Designing an antibody against the glycine cleavage system transcriptional repressor

How does a protein grip a surface where acidic side chains lie among methionine, leucine and valine? Covering the greasy groups is rewarding, but taking water from a neighbouring carboxylate is costly unless a polar partner replaces it. This site on the glycine cleavage system transcriptional repressor poses that problem across strands, loops and a helix.

The target sequence is: MNQSLIISALGSNRPGLLEGLTRHISQSGCNVSHSRCSLIDGHVLFVARLTGSWDTLARLEASAERLRRELDLDLQLRRIESRPERSHRLPYTVDIVARDRTGTLTELLSFFSEYEVEVAEVVTQSYVSDHTDTPMATIQMTVHIPDAQPLTLVRDHFMELCDRLNLDGLMEPIKH

The starting antibody variable domains are: VH: QVQLVQSGAELKKPGASVKLSCKASGYTFTDYYMSWVKQATGQGLEWIGEIFAVFDKIYYNEKFKGRATLTADKSTSTAYMELRSLRSEDSAVYFCARGRFKNGFDIWGTGTTVTVSS VL: DIQMTQSPSSLSASVGDRVTITCKASDHINIHLAWYQQKPGQAPRLLISGASSRQTGVPSRFSGSGTGKDYTLTISSLQPEDFATYYCQQSYSRPLTFGGGTKVEIK

Computed backbone of the complex, before any changes:
């Protein structure tokens, strides 16, 4: 009987940090079934779904405080339940270039929430325009739209939202 | 004064590679996508791909993926397109064009003619 | 991929004529359409973006309309400098795609 646990780790990057963390995970008998790793301003952010028996996950949980001290990490572990029921969803990418402004991401996420769209990934990167000294941002998302939604309507309303917010945006399906 | 200056004409043999350049001036290079568009003699326009240089975000037309490589040099405001394994049907004029999704391609380079002959 | 079908492929017209060019998308593109003019030996020139928004410096005789899959470029009174090839282009989905072109020739 497999169970799942989400682990998140944040700390200053150094040689061997991620190797040390993943080694402890595997030595506890847990499998990494999904993961993300980012380096932001010299800090590592590692997030993963771990699978194993209740007991193997419990061993990792019991060692968490030691891992925090030995690896100097902000470490969080959370049990999650697997749900077998899934509605069909269609994957889309969202690409946006805009002036960097407080609230833009919130407006986008509020729109997707209204249409029951799942936001699976968000990557935001900021820069300053060389000629105008204007703060700029790119926002890249992966979203999953319920198959029952009127996809043309959702796309049209997204483009209208972009026009209202003065965003240069594109939302397009991901194909295999 | 916004302009895109493209490299000169190229004569190549089948199987060779070519690397075309497109130098931007008069605007902030990193605020726009740079696209590459092919036009064979007597034919229409075909989008090859685009690059957003500040983060090296690159999108290709699947037809050209694997043969075309888009790059950019932010310090010189120059976009590049390399096309490998050239064939006679690659003989065309290649344009660079800047754009944003809602505004279309508002500035175009003058084009670079590539001739592939055995 | 969204295919753009442009018609007619060519037409002959006289100075002063009203010219209409149509562009049909294979899928809904909801006004994310541009029109370009291209003269021999030159790069395309953007005339209209967003289906109907005329670019700065483009004469008012050029107008665009349409929704959904069906779009039209109209030249209300053809001038000598308007003899060229015209292309539509959708920007709703990658790959960005162009129509096959409409060559407007003097009668």
């Amino acid at each position: 009987m497999n169970q799942s646990l989400i682990i998140s780790a944040l700390g200053s990057n150094r040689p061997g940090l991620l190797e040390g963390l993943t080694r402890h995970i595997s030595q506890s008998g847990c499998n990494v079934s999904h993961s993300r790793c980012s380096l932001i301003d010299g800090h590592v952010l590692f997030v993963a779904r771990l699978t194993g028996s209740w007991d193997t996950l419990a061993r990792l949980e019991a060692s968490a405080e030691r891992l925090r001290r030995e690896l100097d990490l902000d470490l969080q572990l959370r049990r999650i339940e697997s749900r077998p029921e899934r509605s069909h969803r269609l994957p889309y990418t969202v690409d946006i270039v805009a002036r960097d402004r407080t609230g833009t991401l919130t407006e986008l996420l509020s729109f997707f929430s209204e249409y029951e769209v799942e936001v699976a990934e968000v990557v935001t990167q900021s820069y300053v325009s060389d000629h105008t000294d204007t703060p700029m941002a790119t926002i890249q998302m992966t979203v999953h739209i319920p198959d029952a939604q009127p996809l043309t309507l959702v796309r049209d309303h997204f483009m209208e939202l972009c026009d209202r917010l003065n965003l240069d945006g594109l939302m397009e399906p991901i194909k295999h | 004064q916004v302009q895109l200056v493209q490299s000169g004409a190229e004569l190549k043999k089948p199987g060779a590679s070519v690397k075309l350049s497109c130098k931007a001036s008069g605007y902030t290079f990193t605020d726009y996508y740079m696209s590459w568009v092919k036009q064979a003699t007597g034919q229409g326009l075909e989008w090859i791909g685009e690059i957003f240089a500040v983060f090296d975000k690159i999108y290709y037309n699947e037809k050209f993926k694997g043969r075309a490589t888009l790059t950019a040099d932010k310090s010189t405001s120059t976009a590049y397109m390399e096309l490998r394994s050239l064939r006679s049907e690659d003989s065309a004029v290649y344009f660079c064009a800047r754009g944003r999704f809602k505004n279309g391609f508002d500035i175009w380079g003058t084009g670079t003619t590539v001739t592939v002959s055995s | 991929d969204i295919q753009m079908t442009q018609s007619p492929s060519s037409l002959s017209a006289s100075v002063g004529d009203r010219v209409t060019i149509t562009c049909k998308a294979s899928d809904h593109i909801n006004i994310h359409l541009a029109w370009y003019q291209q003269k021999p030996g030159q790069a395309p020139r953007l005339l209209i973006s967003g289906a109907s928004s005329r670019q700065t410096g483009v004469p008012s005789r050029f107008s665009g309309s349409g929704t959904g899959k069906d779009y039209t470029l109209t030249i209300s009174s053809l001038q000598p400098e308007d003899f060229a090839t015209y292309y539509c282009q959708q920007s709703y989905s990658r790959p960005l795609t162009f129509g096959g072109g409409t060559k407007v020739e003097i009668k």

Nothing here has been assayed; both the structures and the effects on binding are a model's predictions. H: and L: mark the antibody's heavy and light chains, target residues carry no prefix, and numbering is sequential along each chain.

Is changing H:lysine 102 to arginine likely to hurt the interaction? No, predicted binding stays about the same. Both residues form a salt bridge with Asp163. Arginine adds hydrogen bonds to Asn166 and the Leu167 backbone, but bonds from H:Tyr59 to Gln140 and L:Asn30 to Asp156 disappear, perhaps cancelling the gain. The starting design stays.

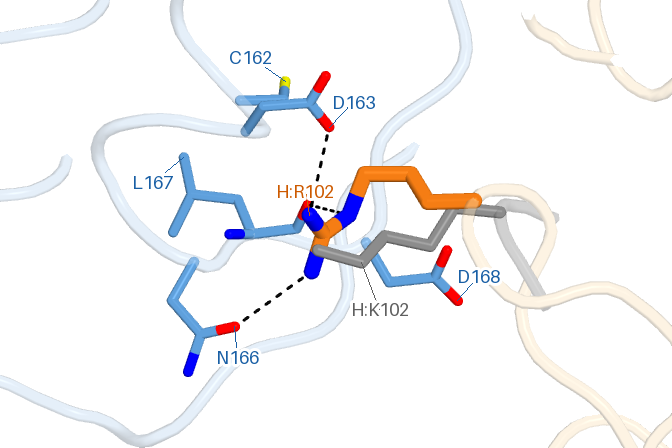
H:lysine 102 to arginine near Asp163, Asn166 and Leu167, with the old side chain gray, the new one orange and target residues blue. Only one of the repeated predictions is pictured each time, with dashes for its possible hydrogen bonds; the text goes by what most predictions agree on, which may be fewer bonds.

Is binding enhanced by combining H:lysine 102 to arginine, L:serine 91 to isoleucine and L:arginine 94 to lysine? Yes, it is predicted to be, and all three carry forward. H:Arg102 bonds to Asp163 and the Leu167 backbone, L:Ile91 makes no lasting contact, and L:Lys94 gives up salt bridges to Asp95 and Glu172. Elsewhere, H:Phe55 gains contact with Asp95 while H:Phe52 leaves Thr138. These mixed changes do not clearly explain the gain, though the arginine alone was not enough.

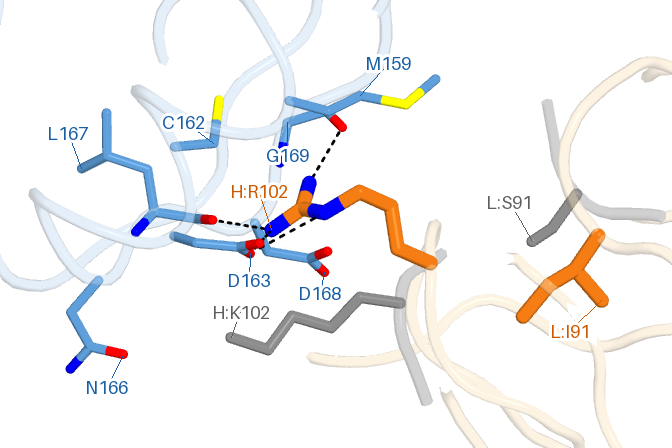
H:lysine 102 to arginine and L:serine 91 to isoleucine, with Met159, Asp163 and Leu167.

Do H:threonine 28 to lysine and H:phenylalanine 101 to tryptophan give the target a stronger partner than the best design so far? No, a far weaker one is predicted. H:Thr28 had hydrogen-bonded along Ser129 to His131, and H:Phe101 lay against Asp95, Asp168, Gly169 and Leu170. Tryptophan may be too bulky there, but the variant cannot be placed reliably, so its contacts are unknown.

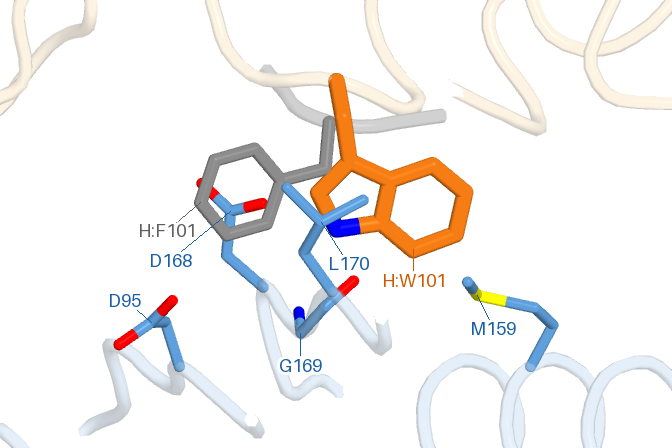
H:phenylalanine 101 to tryptophan, with Asp95, Asp168, Gly169 and Leu170.

Is it favourable or unfavourable to change H:aspartate 31 to serine, H:tyrosine 59 to methionine and L:tyrosine 92 to leucine? Strongly unfavourable, the model says. H:Asp31 had hydrogen-bonded to Tyr127 and Ser129, H:Tyr59 touched Leu170, and L:Tyr92 bonded to Asp156 while resting on Met159. No trustworthy arrangement emerges, so the loss of polar partners is only a possible cause.

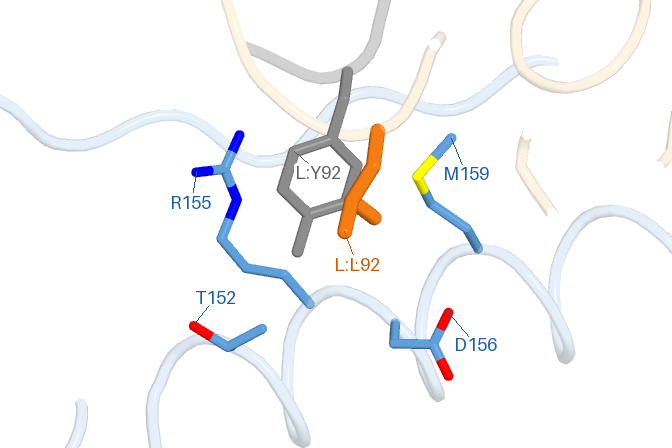
L:tyrosine 92 to leucine, with Arg155, Asp156 and Met159.

Would changing L:histidine 32 to tyrosine, L:tyrosine 92 to phenylalanine and L:lysine 94 to arginine hurt the interaction? Yes, it is expected to hurt badly. Arginine restores the starting residue, while the other mutations alter two rings that touched Met159, enlarging one and removing the other's hydroxyl. That may upset the fit against the helix, although the new complex is too uncertain to tell.

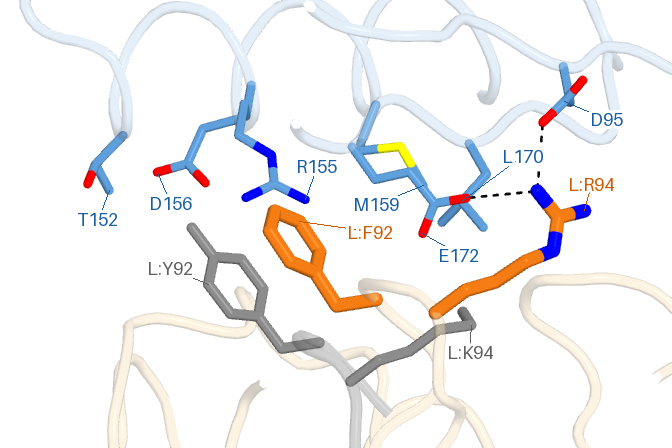
L:tyrosine 92 to phenylalanine and L:lysine 94 to arginine, with Asp156, Met159 and Glu172.

Is binding enhanced by H:aspartate 31 to asparagine, H:valine 54 to isoleucine and L:tyrosine 92 to phenylalanine? No, computed binding is greatly diminished, with no dependable geometry. Each mutation looks mild: a charge removed beside Tyr127 and Ser129, a carbon added beside Thr138, a hydroxyl removed beside Asp156. Yet similar residues need not be interchangeable where hydrogen bonds and shape must match.

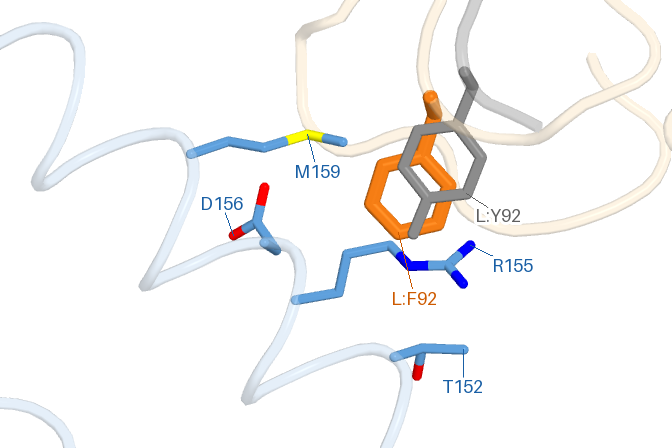
L:tyrosine 92 to phenylalanine, with Arg155, Asp156 and Met159.

Does H:tyrosine 33 to threonine give the target a stronger partner? Yes, a stronger one is predicted, and the mutation is kept. Neither residue holds a contact with the target, but H:Val54 now meets Tyr127, H:Phe55 meets Ile96 and L:His28 settles against Asp156. The effect seems indirect, with the smaller side chain perhaps letting nearby loops seat better.

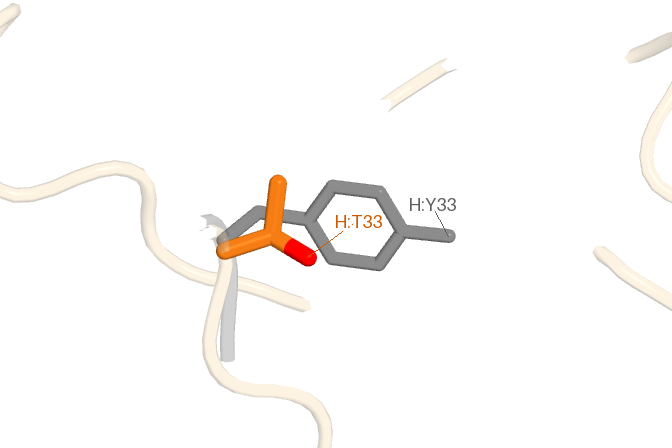
H:tyrosine 33 to threonine, with no target residue near enough to draw.

Is H:glycine 26 to proline favourable or unfavourable? Neither; it looks neutral in the model and is not kept. Both residues only graze His131, and an added contact between L:Tyr92 and Asp156 brings no evident benefit. This edge of the interface appears to tolerate a stiffer backbone.

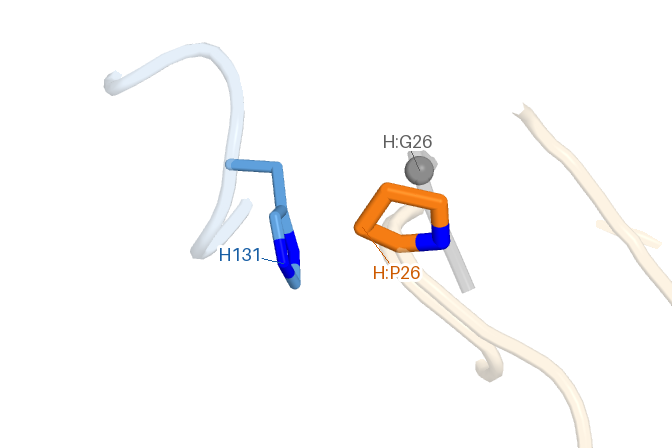
H:glycine 26 to proline beside His131.

Are H:threonine 28 to lysine, H:arginine 102 to tyrosine and L:serine 93 to aspartate likely to hurt together? Yes, predicted binding falls. New salt bridges join H:Lys28 to Asp130 and L:Asp93 to Arg155. However, threonine's hydrogen bonds to Ser129 and His131 vanish, and H:Tyr102 trades the Asp163 bridge for contact with Met159 and Leu170. The new charge pairs may not repay those losses, since charges must shed water to meet.

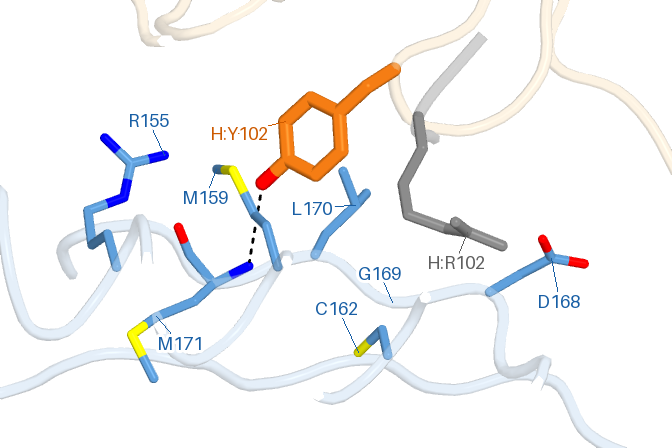
H:arginine 102 to tyrosine, with Met159, Cys162 and Leu170.

Is binding enhanced by H:arginine 100 to tyrosine, H:phenylalanine 101 to asparagine and L:histidine 28 to asparagine? No, it is predicted to drop sharply. H:Arg100 and H:Phe101 had both pressed against Asp168, and L:His28 against Thr152 and Asp156. Small, polar asparagine probably cannot cover the strand as a phenyl ring does, but there is no credible docked structure to check.

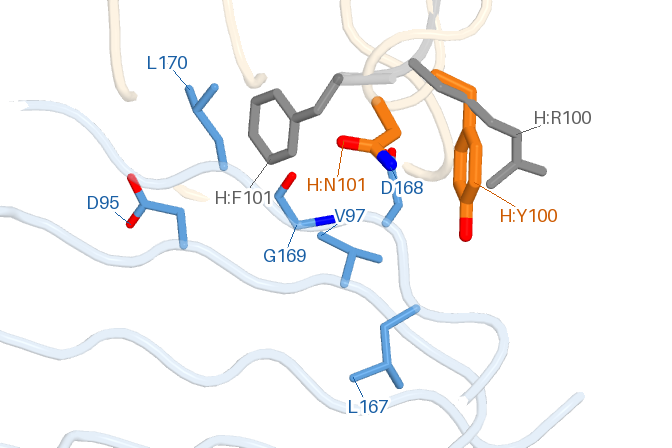
H:phenylalanine 101 to asparagine and H:arginine 100 to tyrosine, laid onto the earlier design's pose, with Asp95, Asp168 and Leu170.

Do H:glycine 104 to proline and L:glutamine 55 to glutamate make a stronger partner? Yes, according to the model, and this becomes the best design so far. Neither position steadily touches the target before or after. Nevertheless, H:Arg102 gains hydrogen bonds to the Met159 backbone and, through its own backbone, to Asp168, while L:Lys94 meets Leu170. Proline may hold the heavy chain's third binding loop in a useful shape, but its contribution cannot be separated from glutamate's.

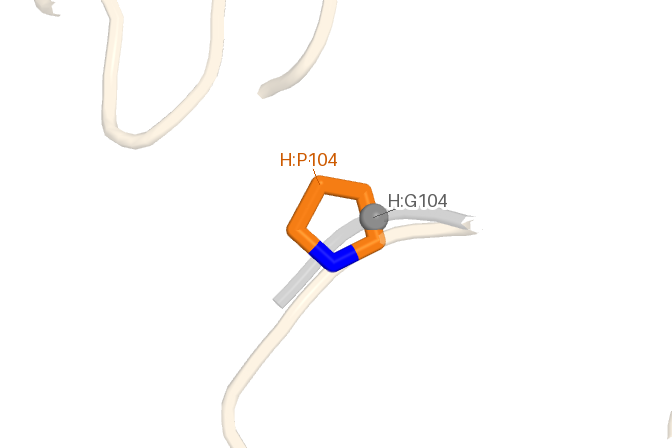
H:glycine 104 to proline, with no target residue close enough to show.

Is H:glycine 26 to glutamine favourable or unfavourable? Neither; predicted binding is about the same, so glycine stays. Glutamine likewise just brushes His131, apparently finding no partner for its amide. H:Arg102 loses its bond to the Met159 backbone, suggesting that this bond is dispensable.

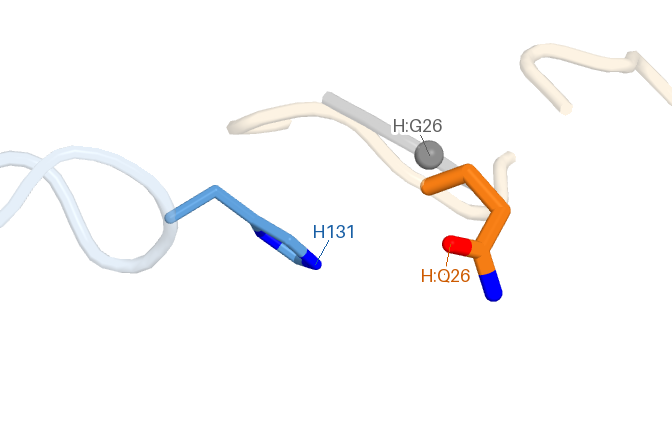
H:glycine 26 to glutamine beside His131.

Is H:arginine 102 to methionine likely to hurt? No, the modelled interaction probably stays the same. The Asp163 salt bridge goes, but methionine still lies against Met159 and Asp168, keeps the backbone bond to Asp168 and reaches Cys162. Nonpolar contact from a long, flexible chain seems able to replace the charge pair. Arginine is retained.

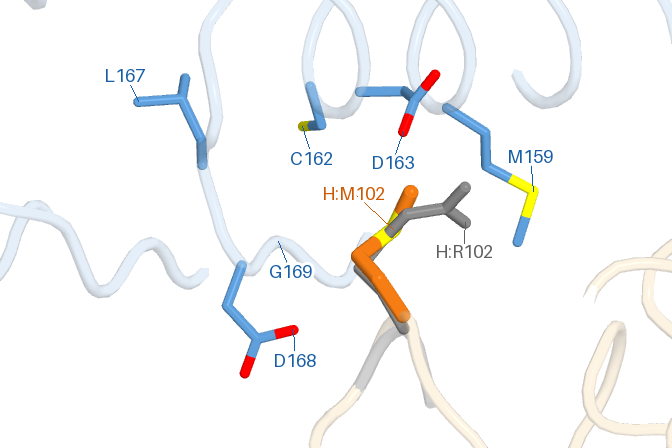
H:arginine 102 to methionine, with Met159, Cys162, Asp163 and Asp168.

Is binding enhanced by H:threonine 28 to glutamine, H:tyrosine 59 to leucine and L:histidine 28 to tyrosine? No, it is predicted to be diminished. L:Tyr28 preserves histidine's contacts with Thr152 and Asp156. H:Gln28, however, exchanges hydrogen bonds with Ser129 and His131 for bonding to the Asp130 backbone, and H:Leu59 scarcely reaches Leu170, where tyrosine had rested. The heavy chain mutations are therefore the likelier causes.

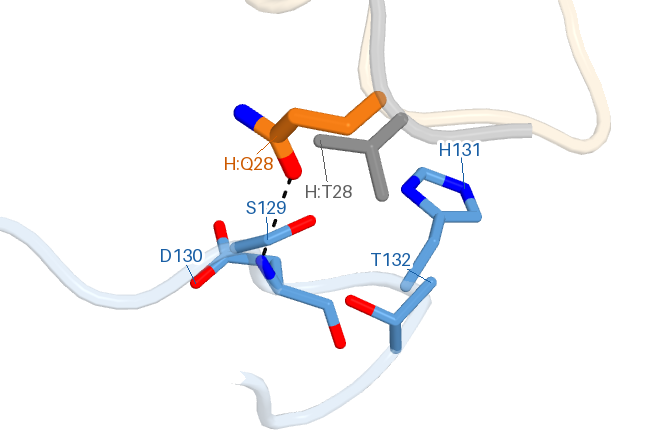
H:threonine 28 to glutamine, with Ser129, Asp130 and His131.

Do H:phenylalanine 101 to glutamate and L:tyrosine 92 to phenylalanine give the target a stronger partner? No, a much weaker one is expected. H:Glu101 keeps the backbone bond to Asp168 but loses contact with Asp95 and Gly169, and its negative charge is probably unwelcome among aspartates. L:Phe92 stays on Met159 but no longer hydrogen-bonds to Arg155 or Asp156. Either mutation could be costly.

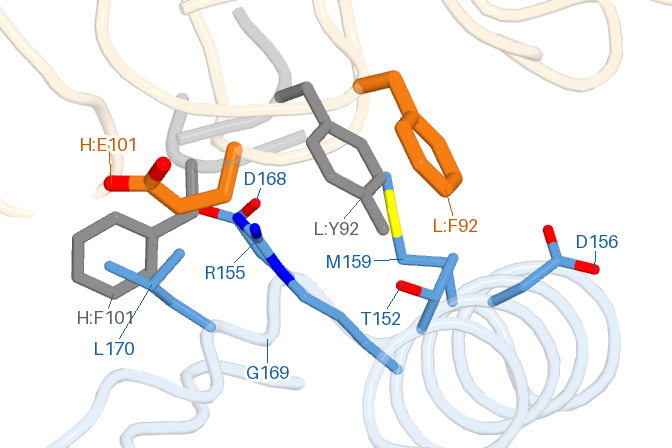
H:phenylalanine 101 to glutamate and L:tyrosine 92 to phenylalanine, with Asp156, Met159, Asp168 and Leu170.

Is it favourable or unfavourable to combine H:glycine 26 to asparagine, H:arginine 102 to isoleucine and L:tyrosine 92 to phenylalanine? Very unfavourable, by prediction. H:Asn26 only skims His131. H:Ile102 loses the Asp163 bridge while staying against Met159 and Asp168. L:Phe92 loses tyrosine's hydrogen bonds, and L:His28 also stops bonding to Asp156. Since both heavy chain positions have tolerated other residues, suspicion falls on the missing hydroxyl, although branched isoleucine may fit less well than methionine.

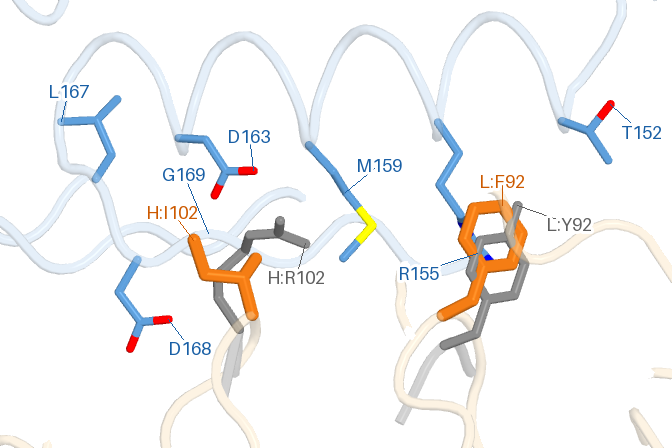
H:arginine 102 to isoleucine and L:tyrosine 92 to phenylalanine, with Arg155, Met159, Asp163 and Asp168.

The best design overall carries H:tyrosine 33 to threonine, H:lysine 102 to arginine, H:glycine 104 to proline, L:glutamine 55 to glutamate, L:serine 91 to isoleucine and L:arginine 94 to lysine. It is predicted to bind far better than the start, with a confidently modelled interface.

Its sequence is: VH: QVQLVQSGAELKKPGASVKLSCKASGYTFTDYTMSWVKQATGQGLEWIGEIFAVFDKIYYNEKFKGRATLTADKSTSTAYMELRSLRSEDSAVYFCARGRFRNPFDIWGTGTTVTVSS VL: DIQMTQSPSSLSASVGDRVTITCKASDHINIHLAWYQQKPGQAPRLLISGASSRETGVPSRFSGSGTGKDYTLTISSLQPEDFATYYCQQIYSKPLTFGGGTKVEIK

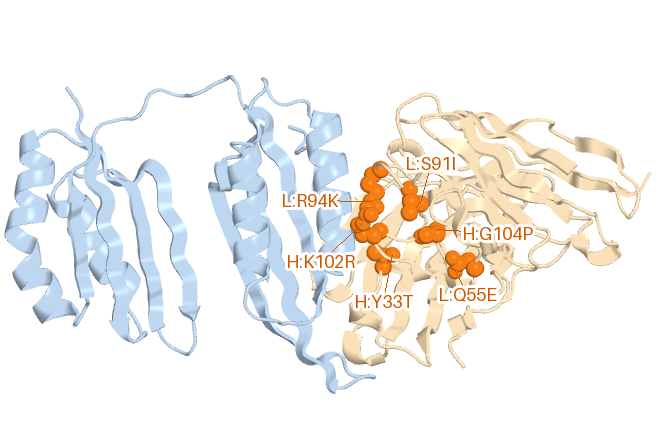
The whole final complex, with the target pale blue, the antibody pale orange and side chains that differ from the start as orange spheres.

What, then, does this target want? The predictions favour phenyl rings over its strands, with H:Phe101 across Asp168, Gly169 and Leu170, and H:Phe52 and H:Phe55 around Val97, supported by H:Tyr59 on Leu170. Along the helix they favour rings that can also hydrogen-bond to Asp156, as L:Tyr92 and L:His28 do. Between Tyr127 and His131 they favour short polar partners, H:Thr28 and H:Asp31. At H:102 a long, flexible side chain suits, whether arginine or methionine, while H:26 is tolerant.

The predictions argue against enlarging H:Phe101 or making it polar, removing the hydroxyl of L:Tyr92, lengthening H:Thr28 or neutralising H:Asp31, although each warning rests on mutations made in combination. Extra salt bridges do not guarantee a gain. Every predicted improvement includes a mutation at a position without steady target contact, which suggests preserving the main contacts and adjusting the residues that support them.